The target was a YbjN domain-containing protein from Actinomycetes.

Target sequence: MGEEISHREAVAEVLRAALDDSGIAWDQPSSDPWTFVAQLPGTRKLSTTCSLRVGEQTLSLNAFVVRRPDENFEEFYRWMLERNTRIYGLSYALDRLGDVYLVGRLPLSAVTPDEIDRLLGTVLENADEPFNQLLELGFASAIRREWEWRVKRGESTRNLEAFGRITGADE

Starting nanobody, numbered sequentially along the chain: EVQLVESGGGLVQAGGSLRLSCVASGIDASLNHMAWYRQPPGNERDWVATIQGDLTTYADSVKGRFTVSRDNAKNTLYLQMNSLEPEDTATYYCWDQGRLIWGQGTLVTVSS

The two are predicted to dock like this:
Amino acid sequence: MGEEISHREAVAEVLRAALDDSGIAWDQPSSDPWTFVAQLPGTRKLSTTCSLRVGEQTLSLNAFVVRRPDENFEEFYRWMLERNTRIYGLSYALDRLGDVYLVGRLPLSAVTPDEIDRLLGTVLENADEPFNQLLELGFASAIRREWEWRVKRGESTRNLEAFGRITGADE
Amino acid sequence: EVQLVESGGGLVQAGGSLRLSCVASGIDASLNHMAWYRQPPGNERDWVATIQGDLTTYADSVKGRFTVSRDNAKNTLYLQMNSLEPEDTATYYCWDQGRLIWGQGTLVTVSS
């Protein structure tokens, strides 16, 4: 007896193959085998965790960007809302705790290897590339305190190099 | 601000088990976006496991042997490591994905 593959299963296979071909580390949680959690390597962040769920009608994407900001909420959220007008297929959103994600959804019929590639690239463009800018907008006081503490303790400040305007190291 | 301290590493024979802990100190009690990485001697850091909300995911090399869990009341992330192999020898780090914060690491050595 031959096996028939549902459209949902066929899309899941497309996603699995695309992730394998890219060399991206990924897993499916045992609690939900329709969810694929990928670790997208970045240059500002070590990785961006991107969750893709193959639903019955849509592929849903949810990528963690940054935790809830400490300060400067108006400028922080305005920056995201303005950028949302230019992002392909995804939008910045907050969860109920205020943590920031990129979210999007596309119909299963639109899922192709090229579209997956495009969406993952969009995640990196909007979660990784601007990460330092987001930290400067929403976490400047925390960055300054961390710099001062590491300097006082004689610890490495390498992870704070990009923030010289905030720390004063650019003087 | 958040500080991460790993503990529980040590020397263990192949087939043995260890449980690593990562204690978060500071005002932020949320451990919703955490990961474990490991750095084998002379190599780069490799992803081991992620916990995001209630979802846990694992690198292929550790699936079925390692389990990540969280105790929010203690602000502690755990990595239970079973059926350890010499290839698991590494310094293990917990990672807060949103803050670029690592702990100092805890060394695990698995002897044959």
């Amino acid at each position: 007896m031959g096996e028939e593959i549902s459209h949902r299963e066929a899309v899941a296979e497309v996603l699995r193959a695309a992730l394998d071909d890219s060399g991206i580390a990924w897993d499916q949680p045992s609690s939900d085998p329709w969810t694929f959690v990928a670790q997208l390597p970045g240059t500002r962040k070590l990785s961006t965790t991107c969750s893709l769920r193959v639903g019955e009608q849509t592929l849903s994407l949810n990528a963690f960007v940054v935790r809830r900001p400490d300060e400067n909420f108006e400028e922080f959220y305005r920056w995201m809302l303005e950028r949302n007008t230019r992002i392909y297929g995804l939008s910045y959103a907050l969860d109920r705790l205020g943590d920031v994600y990129l979210v999007g959804r596309l119909p299963l019929s639109a899922v192709t290897p090229d579209e997956i590639d495009r969406l993952l690239g969009t995640v990196l463009e909007n979660a990784d590339e601007p990460f330092n800018q987001l930290l400067e907008l929403g976490f400047a006081s925390a960055i300054r305190r961390e710099w001062e503490w590491r300097v006082k303790r004689g610890e490495s400040t390498r992870n704070l190099e990009a923030f010289g305007r905030i720390t004063g190291a650019d003087e | 601000e958040v500080q991460l301290v790993e503990s529980g590493g040590g020397l263990v024979q192949a087939g043995g088990s260890l449980r690593l802990s990562c204690v978060a100190s500071g005002i932020d009690a949320s451990l919703n976006h955490m990961a474990w990485y490991r750095q084998p001697p002379g190599n780069e850091r490799d992803w081991v496991a992620t916990i995001q909300g209630d979802l846990t995911t694992y690198a292929d090399s550790v699936k079925g042997r390692f389990t990540v869990s969280r105790d929010n009341a203690k602000n502690t992330l755990y990595l239970q490591m079973n059926s350890l192999e010499p290839e698991d020898t590494a310094t293990y780090y917990c990672w807060d994905q949103g803050r670029l914060i690592w702990g100092q690491g805890t060394l695990v050595t698995v002897s044959s």

All structures and changes in binding described here came from computation, and none was measured.

The first mutant, N32→P + L55→M, left computed binding essentially unchanged. In CDR1, proline met target R67, where asparagine had hardly engaged the target. In CDR2, methionine kept leucine's contact with target P29 and also reached V37. Salt bridges formed from binder E1 and D28 to target R145 and R67, but packing against target W149 and Y101 was lost. The gains and losses may have cancelled, and the starting design was retained.

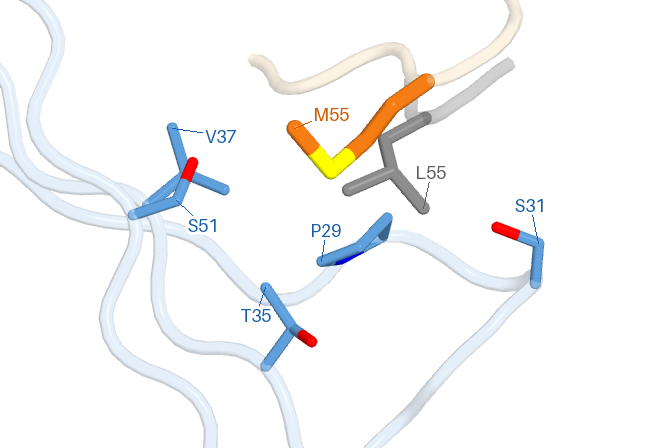
L55→M near target P29 and V37, with the old side chain in gray, the new one in orange and target residues in blue. Each close-up shows one of several predicted models, with close polar atoms joined by dashes; the text follows the consensus of the predictions, so the two can differ.

G98→R, in CDR3, was predicted to bind more tightly than the starting design. Glycine had only skirted the target surface around F64 and R67. Arginine lay against both residues, hydrogen-bonded to R67 through its backbone and formed a salt bridge with target D99. A long aliphatic stem ending in a positive charge appeared to suit this mixed aromatic and charged patch, although binder Y37 lost its hydrogen bond to target S47. This mutant became the best design so far.

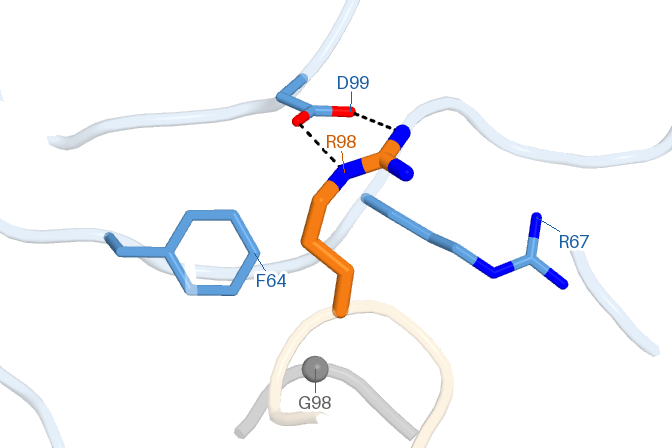
G98→R with target F64, R67 and D99.

Adding T57→A + L100→E raised computed binding again. Alanine stayed against target D27 and V37 but gave up P29, while glutamate stayed against target F131 but gave up L135. Binder K63 gained a hydrogen bond to the backbone of target Q28, perhaps because the smaller residue at 57 let this side of the nanobody settle closer. Neither mutation was tested alone, and both were carried forward with R98 as the new basis for comparison.

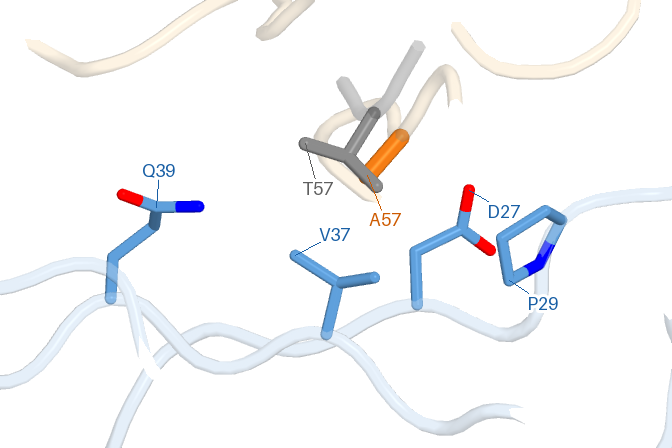
T57→A with target D27, P29 and V37.

With L55→E, computed binding fell sharply. Glutamate left target P29 to touch V37 and hydrogen-bond to S51, and the bond from binder K63 to target Q28 disappeared. New packing by binder H33 and Q52 did not compensate, suggesting that leucine's nonpolar fit against the proline ring was worth more than the polar contact that replaced it.

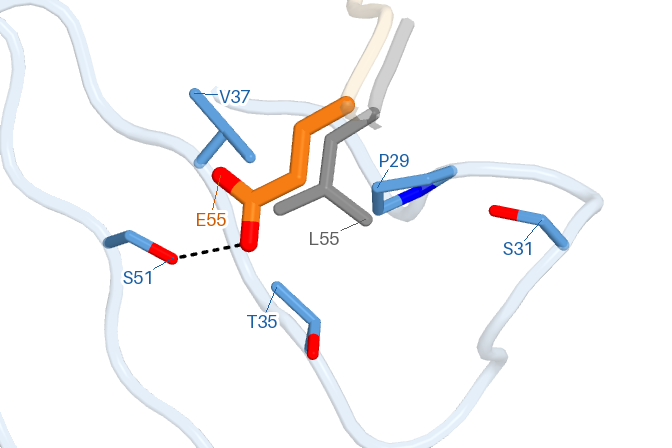
L55→E with target P29, V37 and S51.

D54→S + E100→I was predicted to bind more weakly than the best design so far. Position 54 only grazed target S31 with either side chain, and isoleucine met target F131 as glutamate had. Binder R98 even regained a backbone hydrogen bond to target R67, so the contacts did not explain the decline.

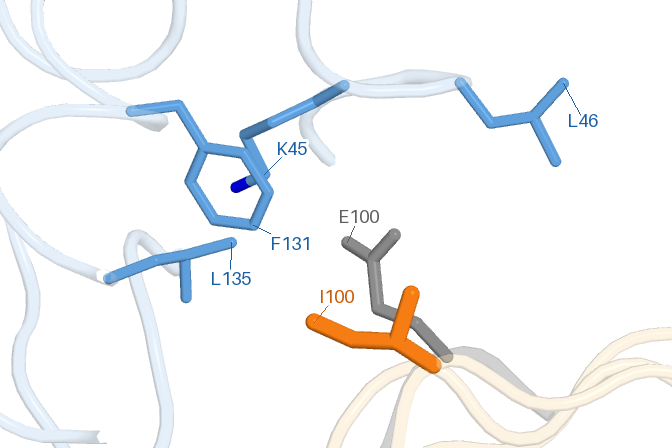
E100→I with target K45, L46, F131 and L135.

Y58→H + E100→I was predicted to diminish binding greatly. Histidine preserved the hydrogen bond to target D27, which used the binder's backbone. Isoleucine, however, now lay against target F139 instead of F131, binder I101 reached target E146, and binder K63 lost its bond to target Q28. These changes suggested a shifted pose, which could not be assigned to either mutation alone.

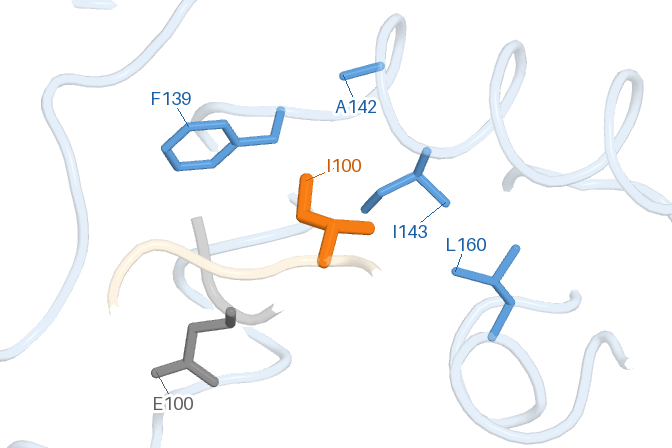
E100→I near target F139, A142 and I143, with the old binder superimposed on the new pose.

For A57→Y + Y58→T, computed binding dropped steeply. The nanobody could no longer be placed reliably on the target, leaving no new contacts to interpret. Alanine had sat against target D27 and V37, where a tyrosine ring may have been too bulky, though replacing the neighbouring Y58 could also have contributed.

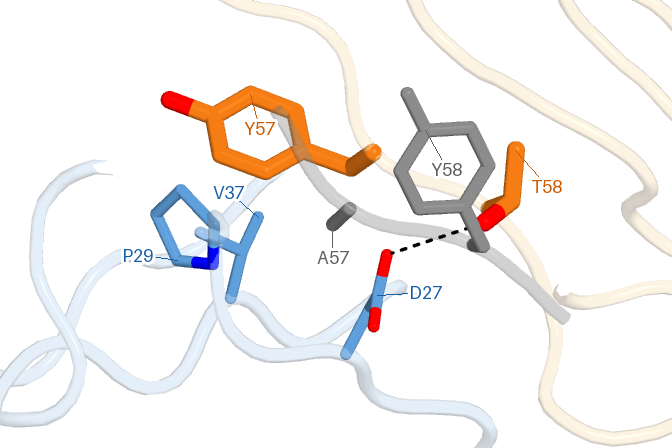
A57→Y + Y58→T with target D27, P29 and V37.

D54→S + R98→L was predicted to bind much more weakly. Serine made no lasting contact, but the aspartate it replaced had been peripheral too. Leucine still rested against target F64 and R67 yet could not form arginine's salt bridge with D99, making the lost charge pair the likelier cause.

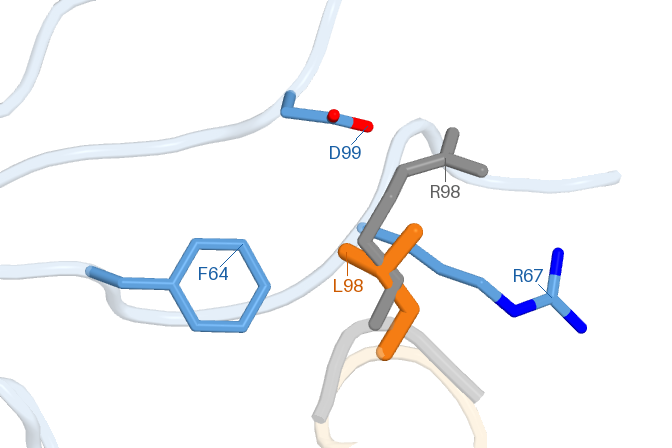
R98→L with target F64, R67 and D99.

After R98→E + E100→W, computed binding went far down. Tryptophan extended the contact at position 100 from target F131 to L135 and F139. Glutamate at 98 retained contact with target R67, but left F64 and brought a negative charge close to D99. Repulsion in place of a salt bridge, along with loss of the bond from binder K63 to target Q28, plausibly outweighed the added hydrophobic contact.

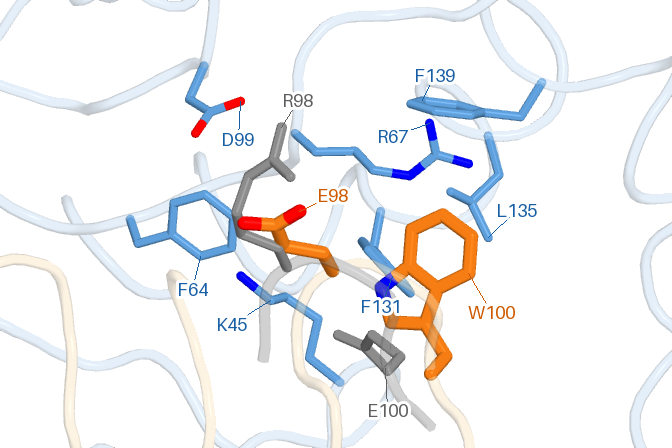
R98→E + E100→W with target R67, D99, F131, L135 and F139.

T56→I + R98→V lowered computed binding. Position 56 remained at the fringe of target D27 and P29. Valine, like leucine, preserved the contacts with target F64 and R67 without the bridge to D99, again implying that nonpolar contact supplied only part of what arginine offered.

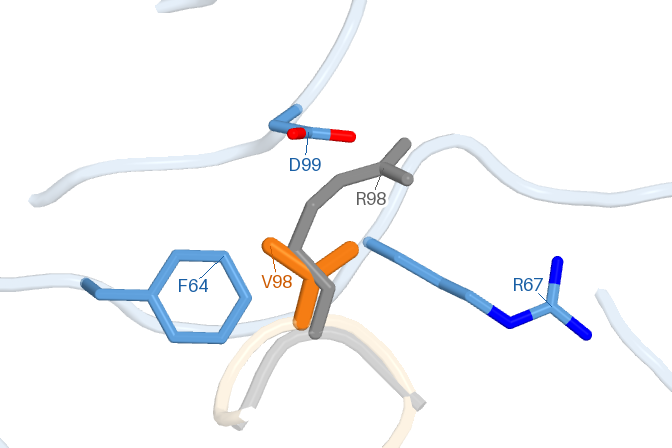
R98→V with target F64, R67 and D99.

The mutant T56→W + E100→G was predicted to bind far more weakly. Even tryptophan at 56 only brushed target D27 and P29, while glycine gave up the contact with target F131. Binder Q52 gained a contact with target T49, but K63 lost its bond to target Q28. Removing the side chain at 100 may have both cost packing and loosened CDR3, although its effect was not isolated.

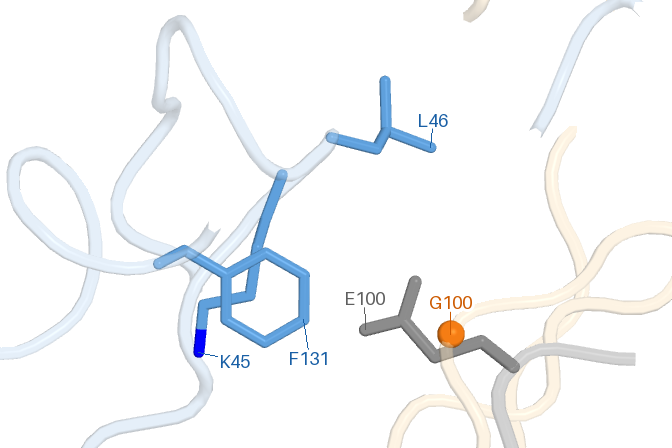
E100→G with target K45, L46 and F131.

On its own, L55→A caused a large fall in computed binding. Alanine still touched target P29, but the bond from binder K63 to target Q28 was lost, as it had been with glutamate at 55. Since methionine had been tolerated in the first mutant, the position seemed to need a side chain that was both nonpolar and fairly large.

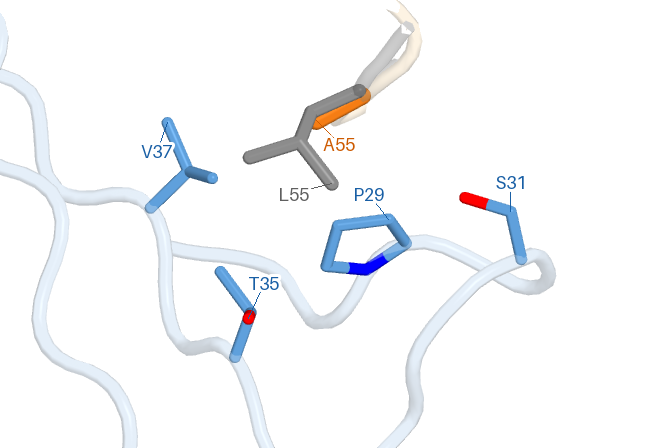
L55→A with target P29, S31, T35 and V37.

T56→V + R98→Q was predicted to diminish binding. Valine at 56 was as marginal to the interface as threonine had been. Glutamine reached target F64 and R67 but, being neutral, made no salt bridge with D99. Polarity without charge was apparently a poor substitute for arginine.

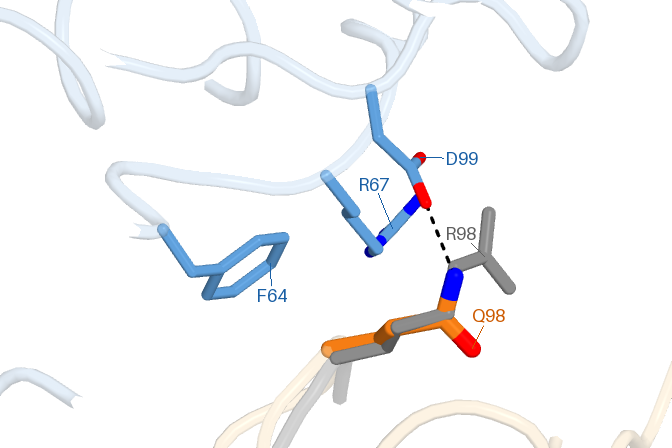
R98→Q with target F64, R67 and D99.

With T50→N + R98→F, computed binding declined greatly. Asparagine kept the hydrogen bond to target Q39 and added one to T49, and binder E100 bonded to the backbone of target L46. Phenylalanine spread beyond target F64 and R67 to V66, F131, L135 and F139. The evident loss in this broader interface was the salt bridge to target D99, though a hidden cost at position 50 could not be excluded.

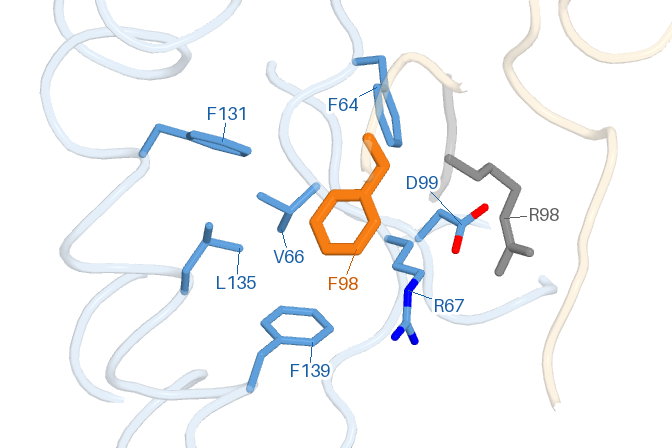
R98→F with target F64, V66, R67, D99, F131, L135 and F139.

Q97→E + R98→K made no appreciable difference to computed binding. Glutamate retained glutamine's contacts with target T49 and F64 and added a hydrogen bond to the T49 backbone. Lysine reproduced arginine's contacts, including the bridge to target D99, supporting the inference that positive charge mattered at 98. The best design so far was left as it was.

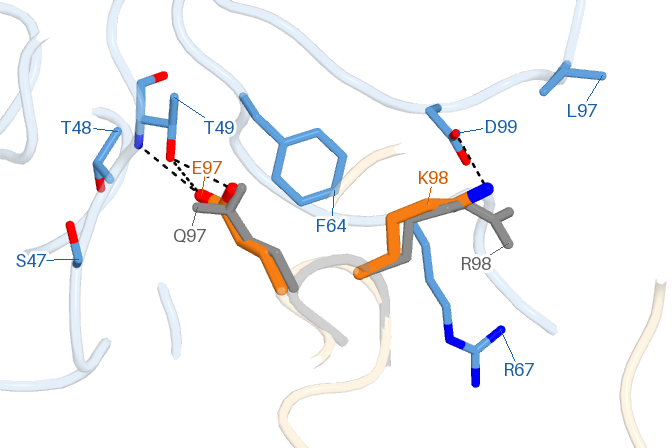
Q97→E + R98→K with target T49, F64, R67 and D99.

Q52→N + R98→K was predicted to bind much more weakly. Position 52 stayed only loosely in touch with target T49, and lysine kept the bridge to target D99 but drew away from R67. Binder H33 lost its contact with target F64 and its hydrogen bond to Y101, and binder K63 lost its bond to target Q28. The salt bridge was thus not sufficient. Shortening residue 52 may have unsettled the interface, or E97 may have masked a cost of lysine in the previous mutant.

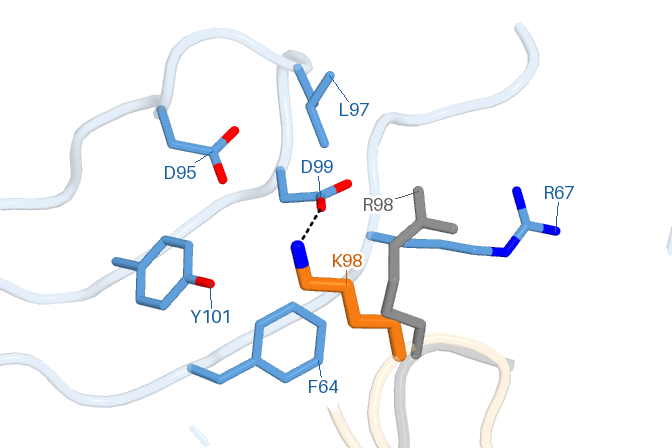
R98→K with target F64, R67, D99 and Y101.

Q97→E + R99→F was predicted to boost binding. Glutamate again added a hydrogen bond to the backbone of target T49, this time with binder R98 intact. Phenylalanine lay against target R67, which the arginine it replaced had scarcely reached, and an aromatic ring was plausibly a better partner there than another positive charge. Binder H33 also gained packing against target Y101, and binder Q52 a hydrogen bond to target S51. Both mutations were kept, their separate contributions unresolved.

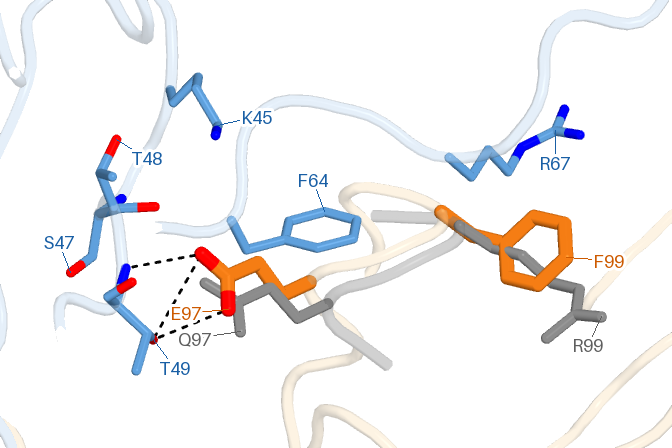
Q97→E + R99→F with target T49, F64 and R67.

The best design overall therefore carried T57→A + Q97→E + G98→R + R99→F + L100→E. It was predicted to bind far more tightly than the starting nanobody, and its interface was modelled with confidence.

Final sequence: EVQLVESGGGLVQAGGSLRLSCVASGIDASLNHMAWYRQPPGNERDWVATIQGDLTAYADSVKGRFTVSRDNAKNTLYLQMNSLEPEDTATYYCWDERFEIWGQGTLVTVSS

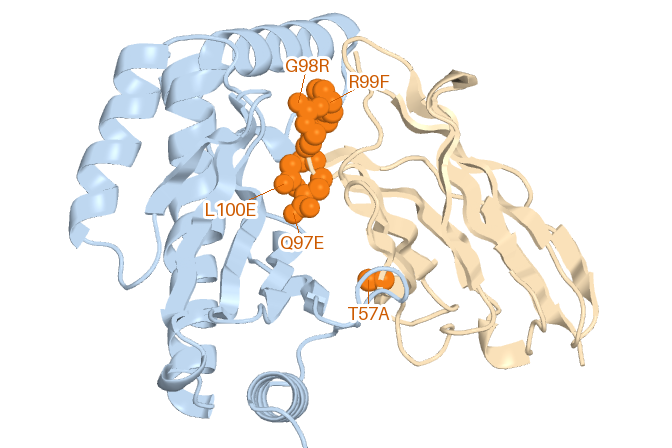
The final complex, with the target in pale blue, the binder in pale orange and side chains that differ from the start as orange spheres.

Taken together, the predictions favored a binder with a long, positively charged side chain at 98, able to lie along target F64 and R67 while pairing with D99. Arginine had the clearest support, having improved computed binding as a single mutation. Around it in CDR3, the favored design had glutamate at 97 bonding to target T49, an aromatic ring at 99 against target R67, and glutamate at 100 beside target K45 and F131, although each of these was tested only alongside another mutation. In CDR2, the predictions favored a sizeable nonpolar residue at 55 against target P29 and, less certainly, a small one at 57 against target D27 and V37.

The rest of the modelled interface rested on residues inherited from the start. Binder H33 met target F64 and Y101, while binder Y37, W95 and W102 gathered around target L46. Binder W47 and T50 engaged target Q39, binder Q52 bonded to target S51, and binder Y58 and K63 held target D27. The predictions argued against a neutral or acidic residue at 98, a small or acidic one at 55 and, more tentatively, bulk at 57 or glycine at 100. They also disfavored mutants that broke the bond from binder K63 to target Q28, and extra hydrophobic contact never made up for losing the salt bridge to target D99.